Minibinder design review: glycerol dehydratase reactivation factor, small subunit

A lysine stands out in the C-terminal loop of the target, the small subunit of glycerol dehydratase reactivation factor, offering both a charged tip and a long hydrocarbon stem. Beyond it runs a tail containing prolines, a leucine and an isoleucine.

Target sequence: MSGCRGEIEADDEIPRIFIRCLSDDIPELVQYIEHGIEEEGVSWVVQHGYDGDGVAVAHEASYDSSLKIGVSVHDSRVVIHHKQLPSDDPLFDIDQTSPETARKLGSNSARLAKKTPLKPIG

The starting binder, a helical miniprotein of 69 residues: MSKEEIKEAVKRAKKENNRKLLDEALKELKKLRKEFAKVYAKVFKIYFEEGDSPEIFQAVIDTLEEFLQ

Structure prediction before any mutation:
Amino acid sequence: MSGCRGEIEADDEIPRIFIRCLSDDIPELVQYIEHGIEEEGVSWVVQHGYDGDGVAVAHEASYDSSLKIGVSVHDSRVVIHHKQLPSDDPLFDIDQTSPETARKLGSNSARLAKKTPLKPIG
Amino acid sequence: MSKEEIKEAVKRAKKENNRKLLDEALKELKKLRKEFAKVYAKVFKIYFEEGDSPEIFQAVIDTLEEFLQ
Repeated sequence: MSGCRGEIEADDEIPRIFIRCLSDDIPELVQYIEHGIEEEGVSWVVQHGYDGDGVAVAHEASYDSSLKIGVSVHDSRVVIHHKQLPSDDPLFDIDQTSPETARKLGSNSARLAKKTPLKPIG
Repeated sequence: MSKEEIKEAVKRAKKENNRKLLDEALKELKKLRKEFAKVYAKVFKIYFEEGDSPEIFQAVIDTLEEFLQ
């Protein structure tokens, strides 16, 4: 019910968090982010093949998302951004992210959309 | 400001629905918790972007309490 990987229909009206991978493949780490979002009951989409700066990619994703939240993943770096933040100042930018932390980051991206309490990261 | 004084300020801000008092408590938390400092202003901005409500106040306060553990 919650998410997908790849293209979504142009007329898809489901509010989604956008996860954008800076790689041609989807890193294994992404599944933990997806689990975190799913357990909070929010929809998402995973896209790949992006390049450049993870912070910029996440920020652009936040503009494409009706939930105003964008996530980028590059190797073990996870960035969570929001449309209302300055482009160089993401909410979370975590390197060497473990599966456990990735799940919390996924949960927090969803909680940010619902404006429910965030989990501490670290 | 001490951790206990910050906790009391948060309780009062919740009771009075007082954004200014909450913001002051968050600034004091920033002084004590460097890791929280990077997030607090952003969370405040995002959560109150369209006004306030008891639910929004509670969400910010609960996040604060997790960081004060």

Nothing here is measured; all structures and outcomes come from computational prediction. Each design is built on and compared with the best one so far, called the reference.

Design 1. In silico, the Q58->E variant's affinity improves over the starting binder's. The start has no reliable placement on the target, whereas the variant settles into one. Binder E58, in helix 4, makes no lasting target contact, so the contacts do not explain the benefit of the added negative charge. This design becomes the reference.

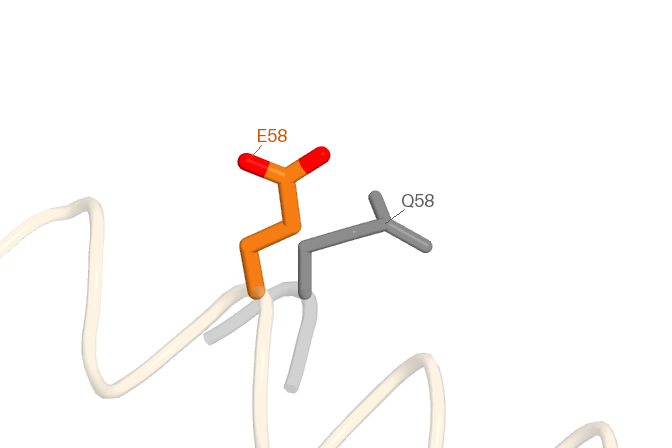
Q58->E, with the old binder laid onto the new pose, the old side chain gray and the new one orange; target residues, blue in close-ups, are too distant to be drawn. Only one of the repeated predictions is pictured each time, with dashes for its possible hydrogen bonds; some don't hold up in repeat predictions, and the text doesn't count them.

Design 2. As a result of E49->L and I56->M, predicted affinity is lost. In the reference, binder E49 in helix 3 rests against target Q84, and I56 in helix 4 against target K115. The variant cannot be placed reliably. Either a nonpolar residue beside the glutamine or a more flexible one beside the lysine could be responsible. Neither replacement is kept.

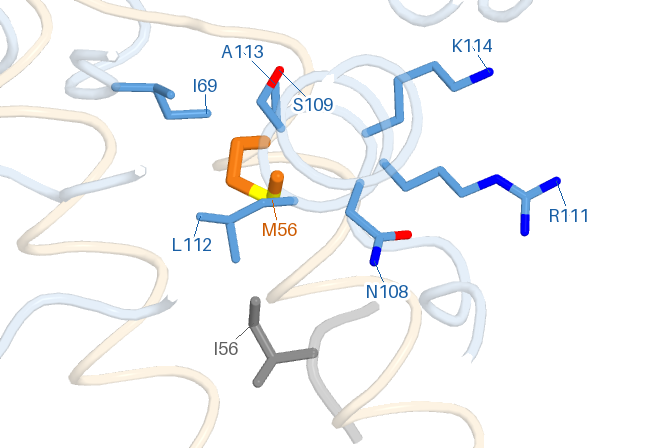
I56->M, with the variant laid onto the earlier pose, near target I69, R111, L112 and K114.

Design 3. With V43->A and A59->Q, modelled binding underperforms the reference. Binder V43 nestles against target L91 and L112, while A59 only grazes target K115. The variant has no dependable pose. Alanine may be too small to cover the two leucines, although the glutamine could also contribute. The reference stands.

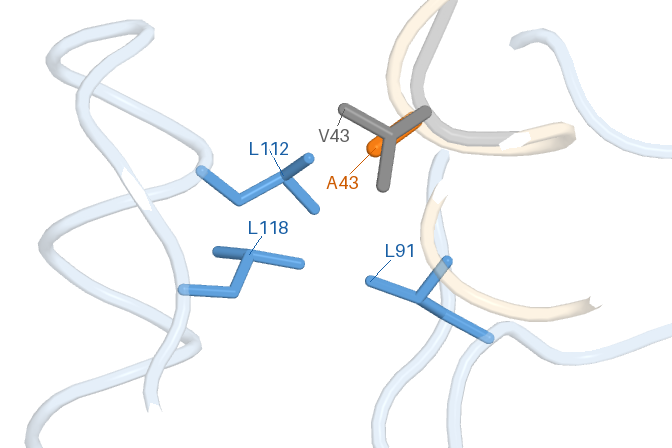
V43->A beside target L91, L112 and L118.

Design 4. Incorporating F36->N, K45->R and D62->L is expected to boost affinity. Binder K45 merely brushes target Q84, whereas R45 lies against target P86, plausibly because arginine offers the proline ring a longer, flatter surface. Position 36 has no stable target contact before or after, and position 62 stays at the fringe of target P117. No replacement can be credited alone, and all three carry forward.

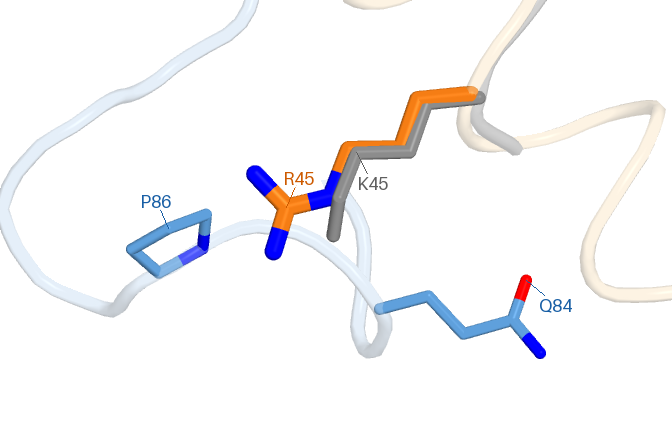
K45->R with target Q84 and P86.

Design 5. After F67->M, the binder is predicted to hold the target about as tightly as the reference does. Neither side chain keeps a target contact from this position near the end of helix 4, which may be why trading a ring for a flexible chain matters little here. F67 stays.

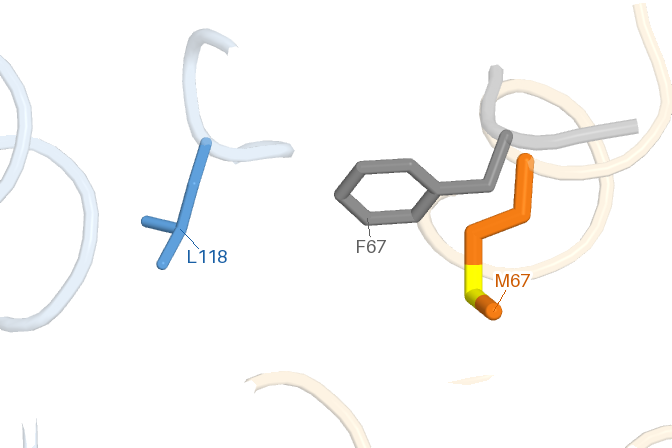
F67->M near target L118.

Design 6. In the presence of Y47->F and V60->F, computed binding appears enhanced. Without the hydroxyl, binder F47 keeps its contact with target K115 and adds L112. Binder F60 spans target K115, T116 and P117, where valine makes no lasting contact. Both rings seem suited to the nonpolar surfaces of this stretch.

Contacts also change along helix 3. Binder N36 now meets target P120 and hydrogen bonds to the I121 backbone, and binder V39 reaches target L91. Binder R45, I46 and E49 give up their packing against target P86, L112 and Q84, respectively. Both replacements enter the reference.

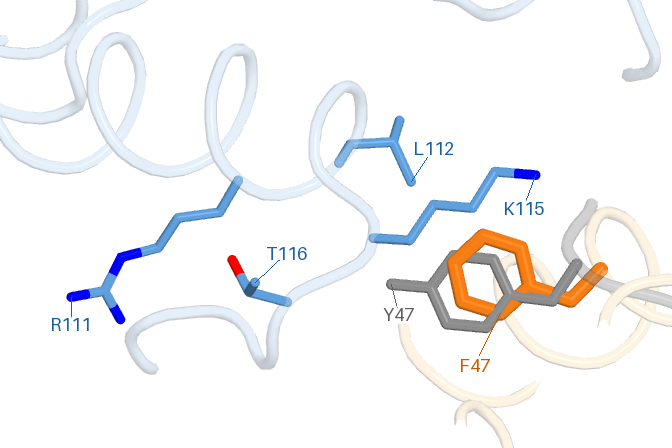
Y47->F among target R111, L112, K115 and T116.

Design 7. In silico, the F67->W variant's affinity declines relative to the reference. Binder F67 by now lies against target L118, K119 and P120. Tryptophan retains these partners and adds a hydrogen bond to the L118 backbone, so the contacts do not account for the decline. The larger ring may simply fit less comfortably. F67 is retained.

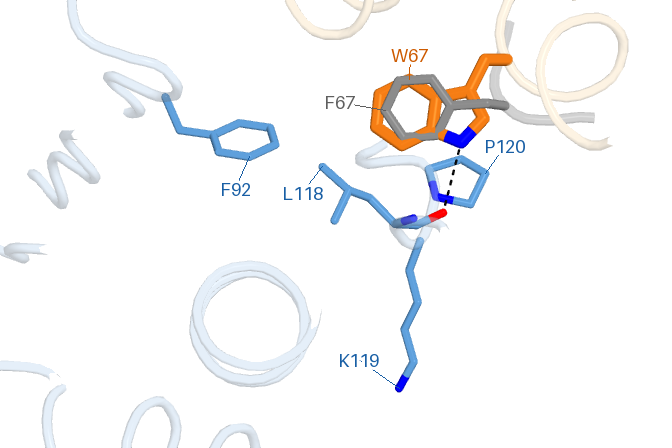
F67->W with target F92, L118, K119 and P120.

Design 8. As a result of N36->Y and K42->Q, much predicted affinity is lost. Binder Y36 keeps neither the contact with target P120 nor the bond to the I121 backbone. Binder Q42 hydrogen bonds to target D89 where lysine forms a salt bridge. The pose shifts: binder K38 picks up target D89, but V39 leaves target L91 and F92, and Y40 loses its bond to the target L118 backbone. Tyrosine may be too bulky for asparagine's role. Both replacements are dropped.

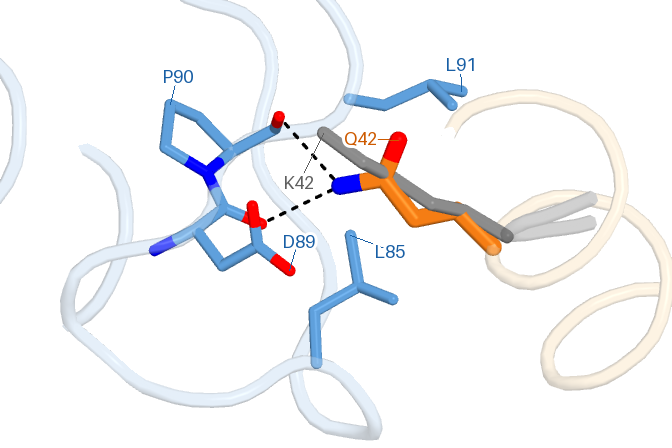
K42->Q with target L85, D89, P90 and L91.

Design 9. With E49->R, E50->D and F60->V, modelled binding falls far short of the reference. Binder R49 settles against target Q84. Binder E50 forms salt bridges with target K68 and K115, but the shorter D50 reaches only K115. Binder V60 loses the target's K115 to P117 stretch, and the hydrogen bonds from N36 and Y40 to the target backbone disappear. Reduced reach at 50 and 60 is a likely cause. Nothing carries forward.

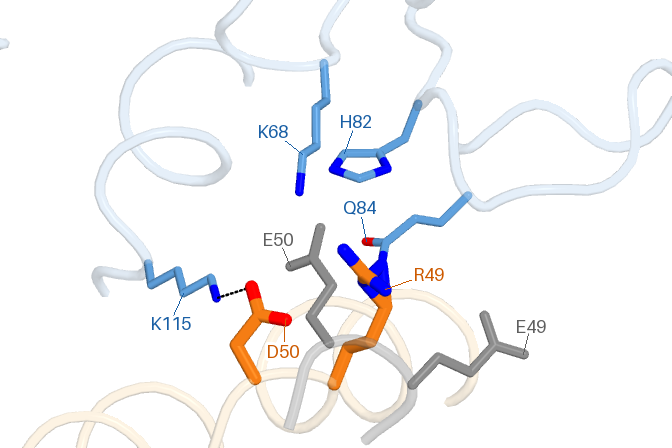
E50->D and E49->R with target K68, H82, Q84 and K115.

Design 10. Incorporating N36->D alone is expected to reduce affinity sharply. Binder D36 loses target P120 and I121, the pose moves, and binder Y40 comes away from target L118. Aspartate is about the size of asparagine, but its side chain is charged and cannot donate a hydrogen bond. This suggests that the neutral amide helps secure the target's tail. N36 stays.

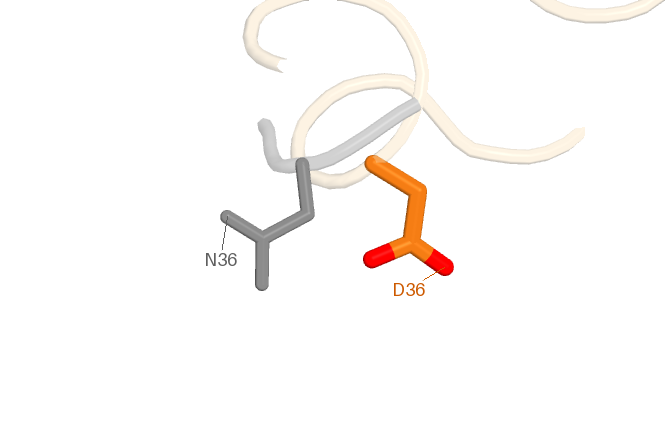
N36->D, with the old binder laid onto the new pose and no target residue near enough to draw.

Design 11. After N36->D, K42->R and I46->V, the binder is predicted to hold on more loosely than the reference does. Binder D36 and Y40 again release the target's tail. Binder R42 preserves lysine's contacts, including the salt bridge to target D89, while V46 keeps target H82 and L85 and exchanges Q84 for L91. A new salt bridge from binder E49 to target K68 may help explain why the loss is milder than with N36->D alone. The reference is unchanged.

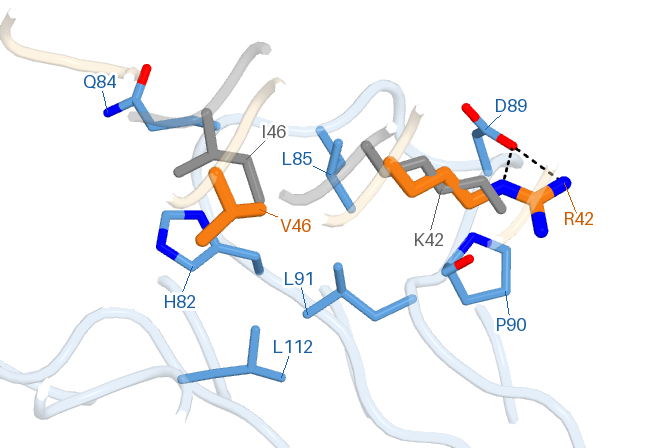
K42->R and I46->V with target H82, Q84, L85, D89 and L91.

Design 12. In the presence of F60->V alone, computed binding appears greatly diminished. Without the binder's ring across target K115, T116 and P117, no reliable pose remains. This isolates a replacement from design 9 and supports reading F60 as an anchor that valine is too short to supply. F60 is retained.

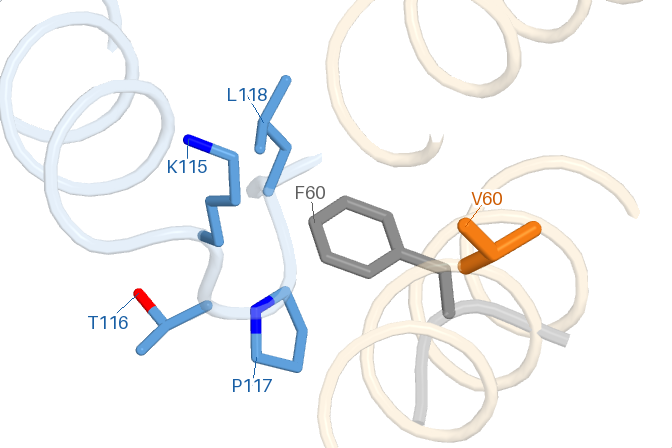
F60->V with target K115, T116, P117 and L118.

Design 13. With V39->M, I56->D and T63->L, affinity in silico declines steeply. Binder M39 keeps target F92 but trades L91 for L118, and L63 meets target P117 as threonine does. Binder D56 only skims target K115 despite their opposite charges, hinting that nonpolar packing suits this spot better. Binder F60 also loses K115, and N36 its bond to target I121. The causes cannot be separated, and all three replacements are discarded.

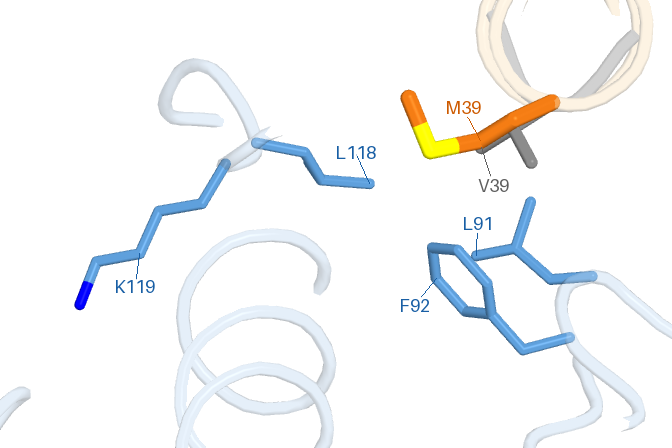
V39->M with target L91, F92, L118 and K119.

Design 14. As a result of N36->M and R45->K, a great deal of predicted affinity is lost. Binder M36 touches target F92, L118, P120 and I121 but lacks asparagine's bond to the backbone. Binder K45 loses arginine's faint contacts with target L85, P86 and D89, and F67 slips off target L118 and K119. Broader packing at 36 seems a poor substitute for the hydrogen bond, though R45->K may share the blame. Neither is kept.

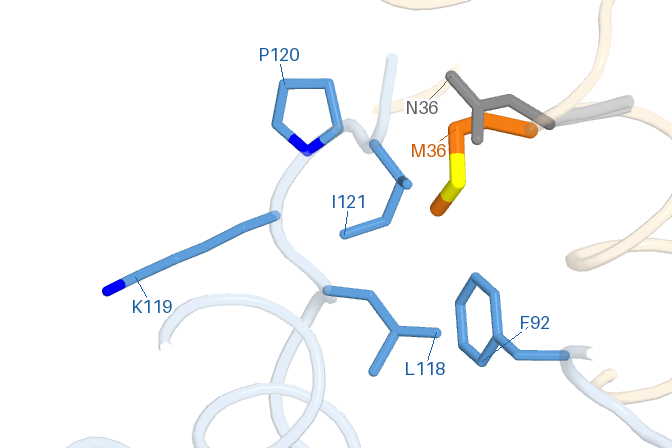
N36->M with target F92, L118, P120 and I121.

Design 15. With Y40->L, E50->V and F67->V, modelled binding underperforms the reference by a wide margin. Binder L40 loses both the packing and the backbone hydrogen bond at target L118. Binder V50 still touches target Q84 but cannot pair with K68 or K115, and V67 no longer reaches the target's tail. Each smaller side chain removes interactions, so any could contribute. The reference stands.

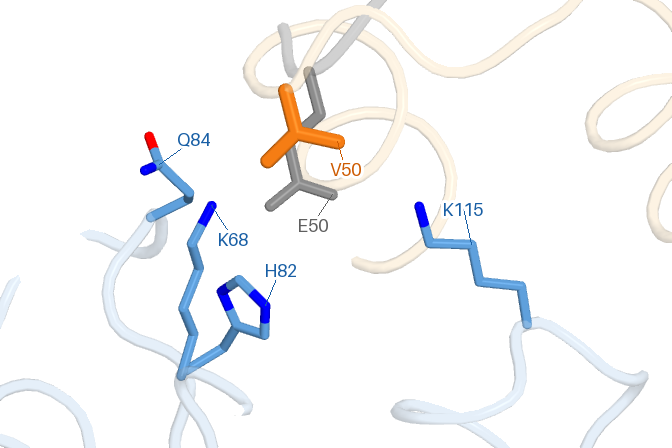
E50->V with target K68, H82, Q84 and K115.

Design 16. Incorporating N36->D and F47->L is expected to reduce affinity severely. In the reference, binder N36 engages target P120 and I121, and F47 covers target L112 and K115; the variant has no trustworthy placement. Since N36->D alone brings a large predicted loss, little can be concluded about leucine at 47. Both replacements are set aside.

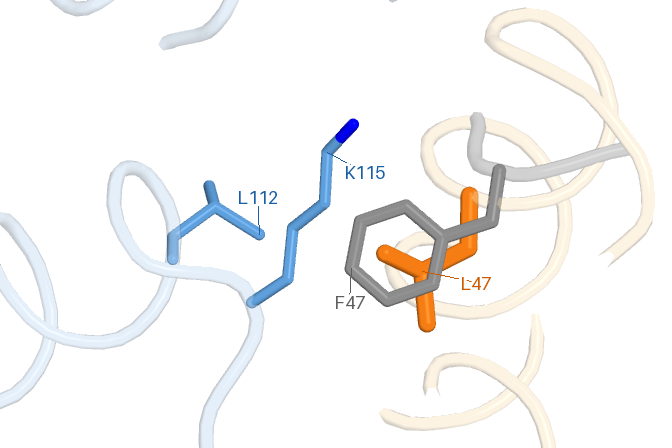
F47->L with target L112 and K115.

Design 17. After K42->N and A59->E, the binder is predicted to hold on more tightly than the reference does. Binder N42 keeps target L85 and hydrogen bonds to D89, giving up the salt bridge and the contacts with P90 and L91. Binder E59 lightly touches target K115 and P117, where alanine sits against P117, and V43 loses target L112. These sparser contacts do not explain the gain, though a more negative binder may suit the site's lysines. Both replacements carry forward.

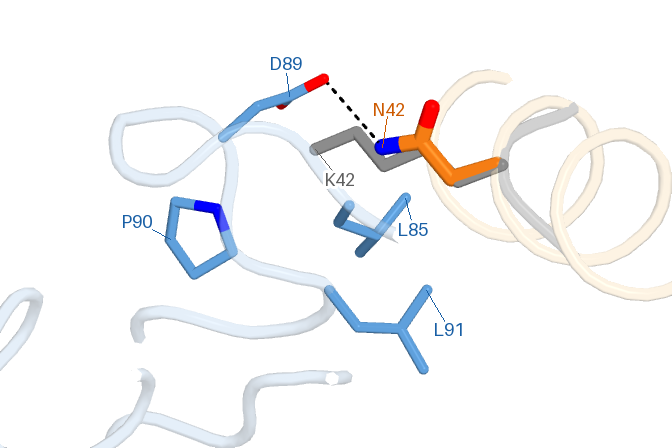
K42->N with target L85, D89, P90 and L91.

Design 18. In the presence of K7->L and E35->I, computed binding appears enhanced. Binder position 7, in helix 1, stays off the interface. Binder I35 meets target I121, a nonpolar pairing where glutamate has no stable contact. Binder K30 also gains a salt bridge to target D89, and V43 regains target L112, while F67 loses target L118. The isoleucine contact is a plausible cause, but is not tested alone. Both replacements are kept.

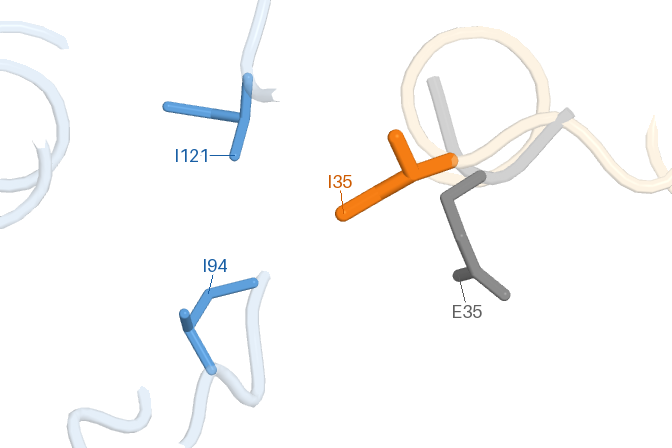
E35->I with target I94 and I121.

Design 18 is the best overall, with a confidently modelled interface and predicted binding far better than the start's. It carries K7->L, E35->I, F36->N, K42->N, K45->R, Y47->F, Q58->E, A59->E, V60->F and D62->L.

Final sequence: MSKEEILEAVKRAKKENNRKLLDEALKELKKLRKINAKVYANVFRIFFEEGDSPEIFEEFILTLEEFLQ

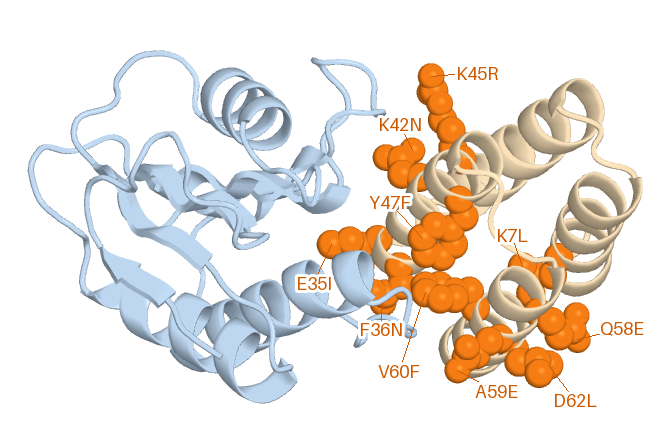
The final complex, with the target pale blue, the binder pale orange and side chains that differ from the start as orange spheres.

The predictions favor a binder whose helices 3 and 4 grip the target's tail from K115 to I121. The clearest evidence supports phenylalanine at binder position 60, across target K115 to P117, and asparagine at 36, bonded to the target I121 backbone. Binder Y40 adds a bond to the target L118 backbone, while I35, T63 and F67 line the tail. Target K115 is met in two ways, by nonpolar packing from binder F47, I56 and F60 and by negative charge from E50 and D52, with E50 long enough to reach target K68 too.

Elsewhere, the favored design sets hydrophobic V39, V43 and I46 against the target patch of L85, L91, F92 and L112, and basic or polar K30, K38 and N42 around target D89. These preferences are less certain, since they rest on combined replacements or on the final pose alone. The predictions argue most directly against aspartate at binder position 36, valine at 60 and tryptophan at 67, and more tentatively against bulky residues at 36, an acid at 56 and shorter side chains at 40, 43 or 50.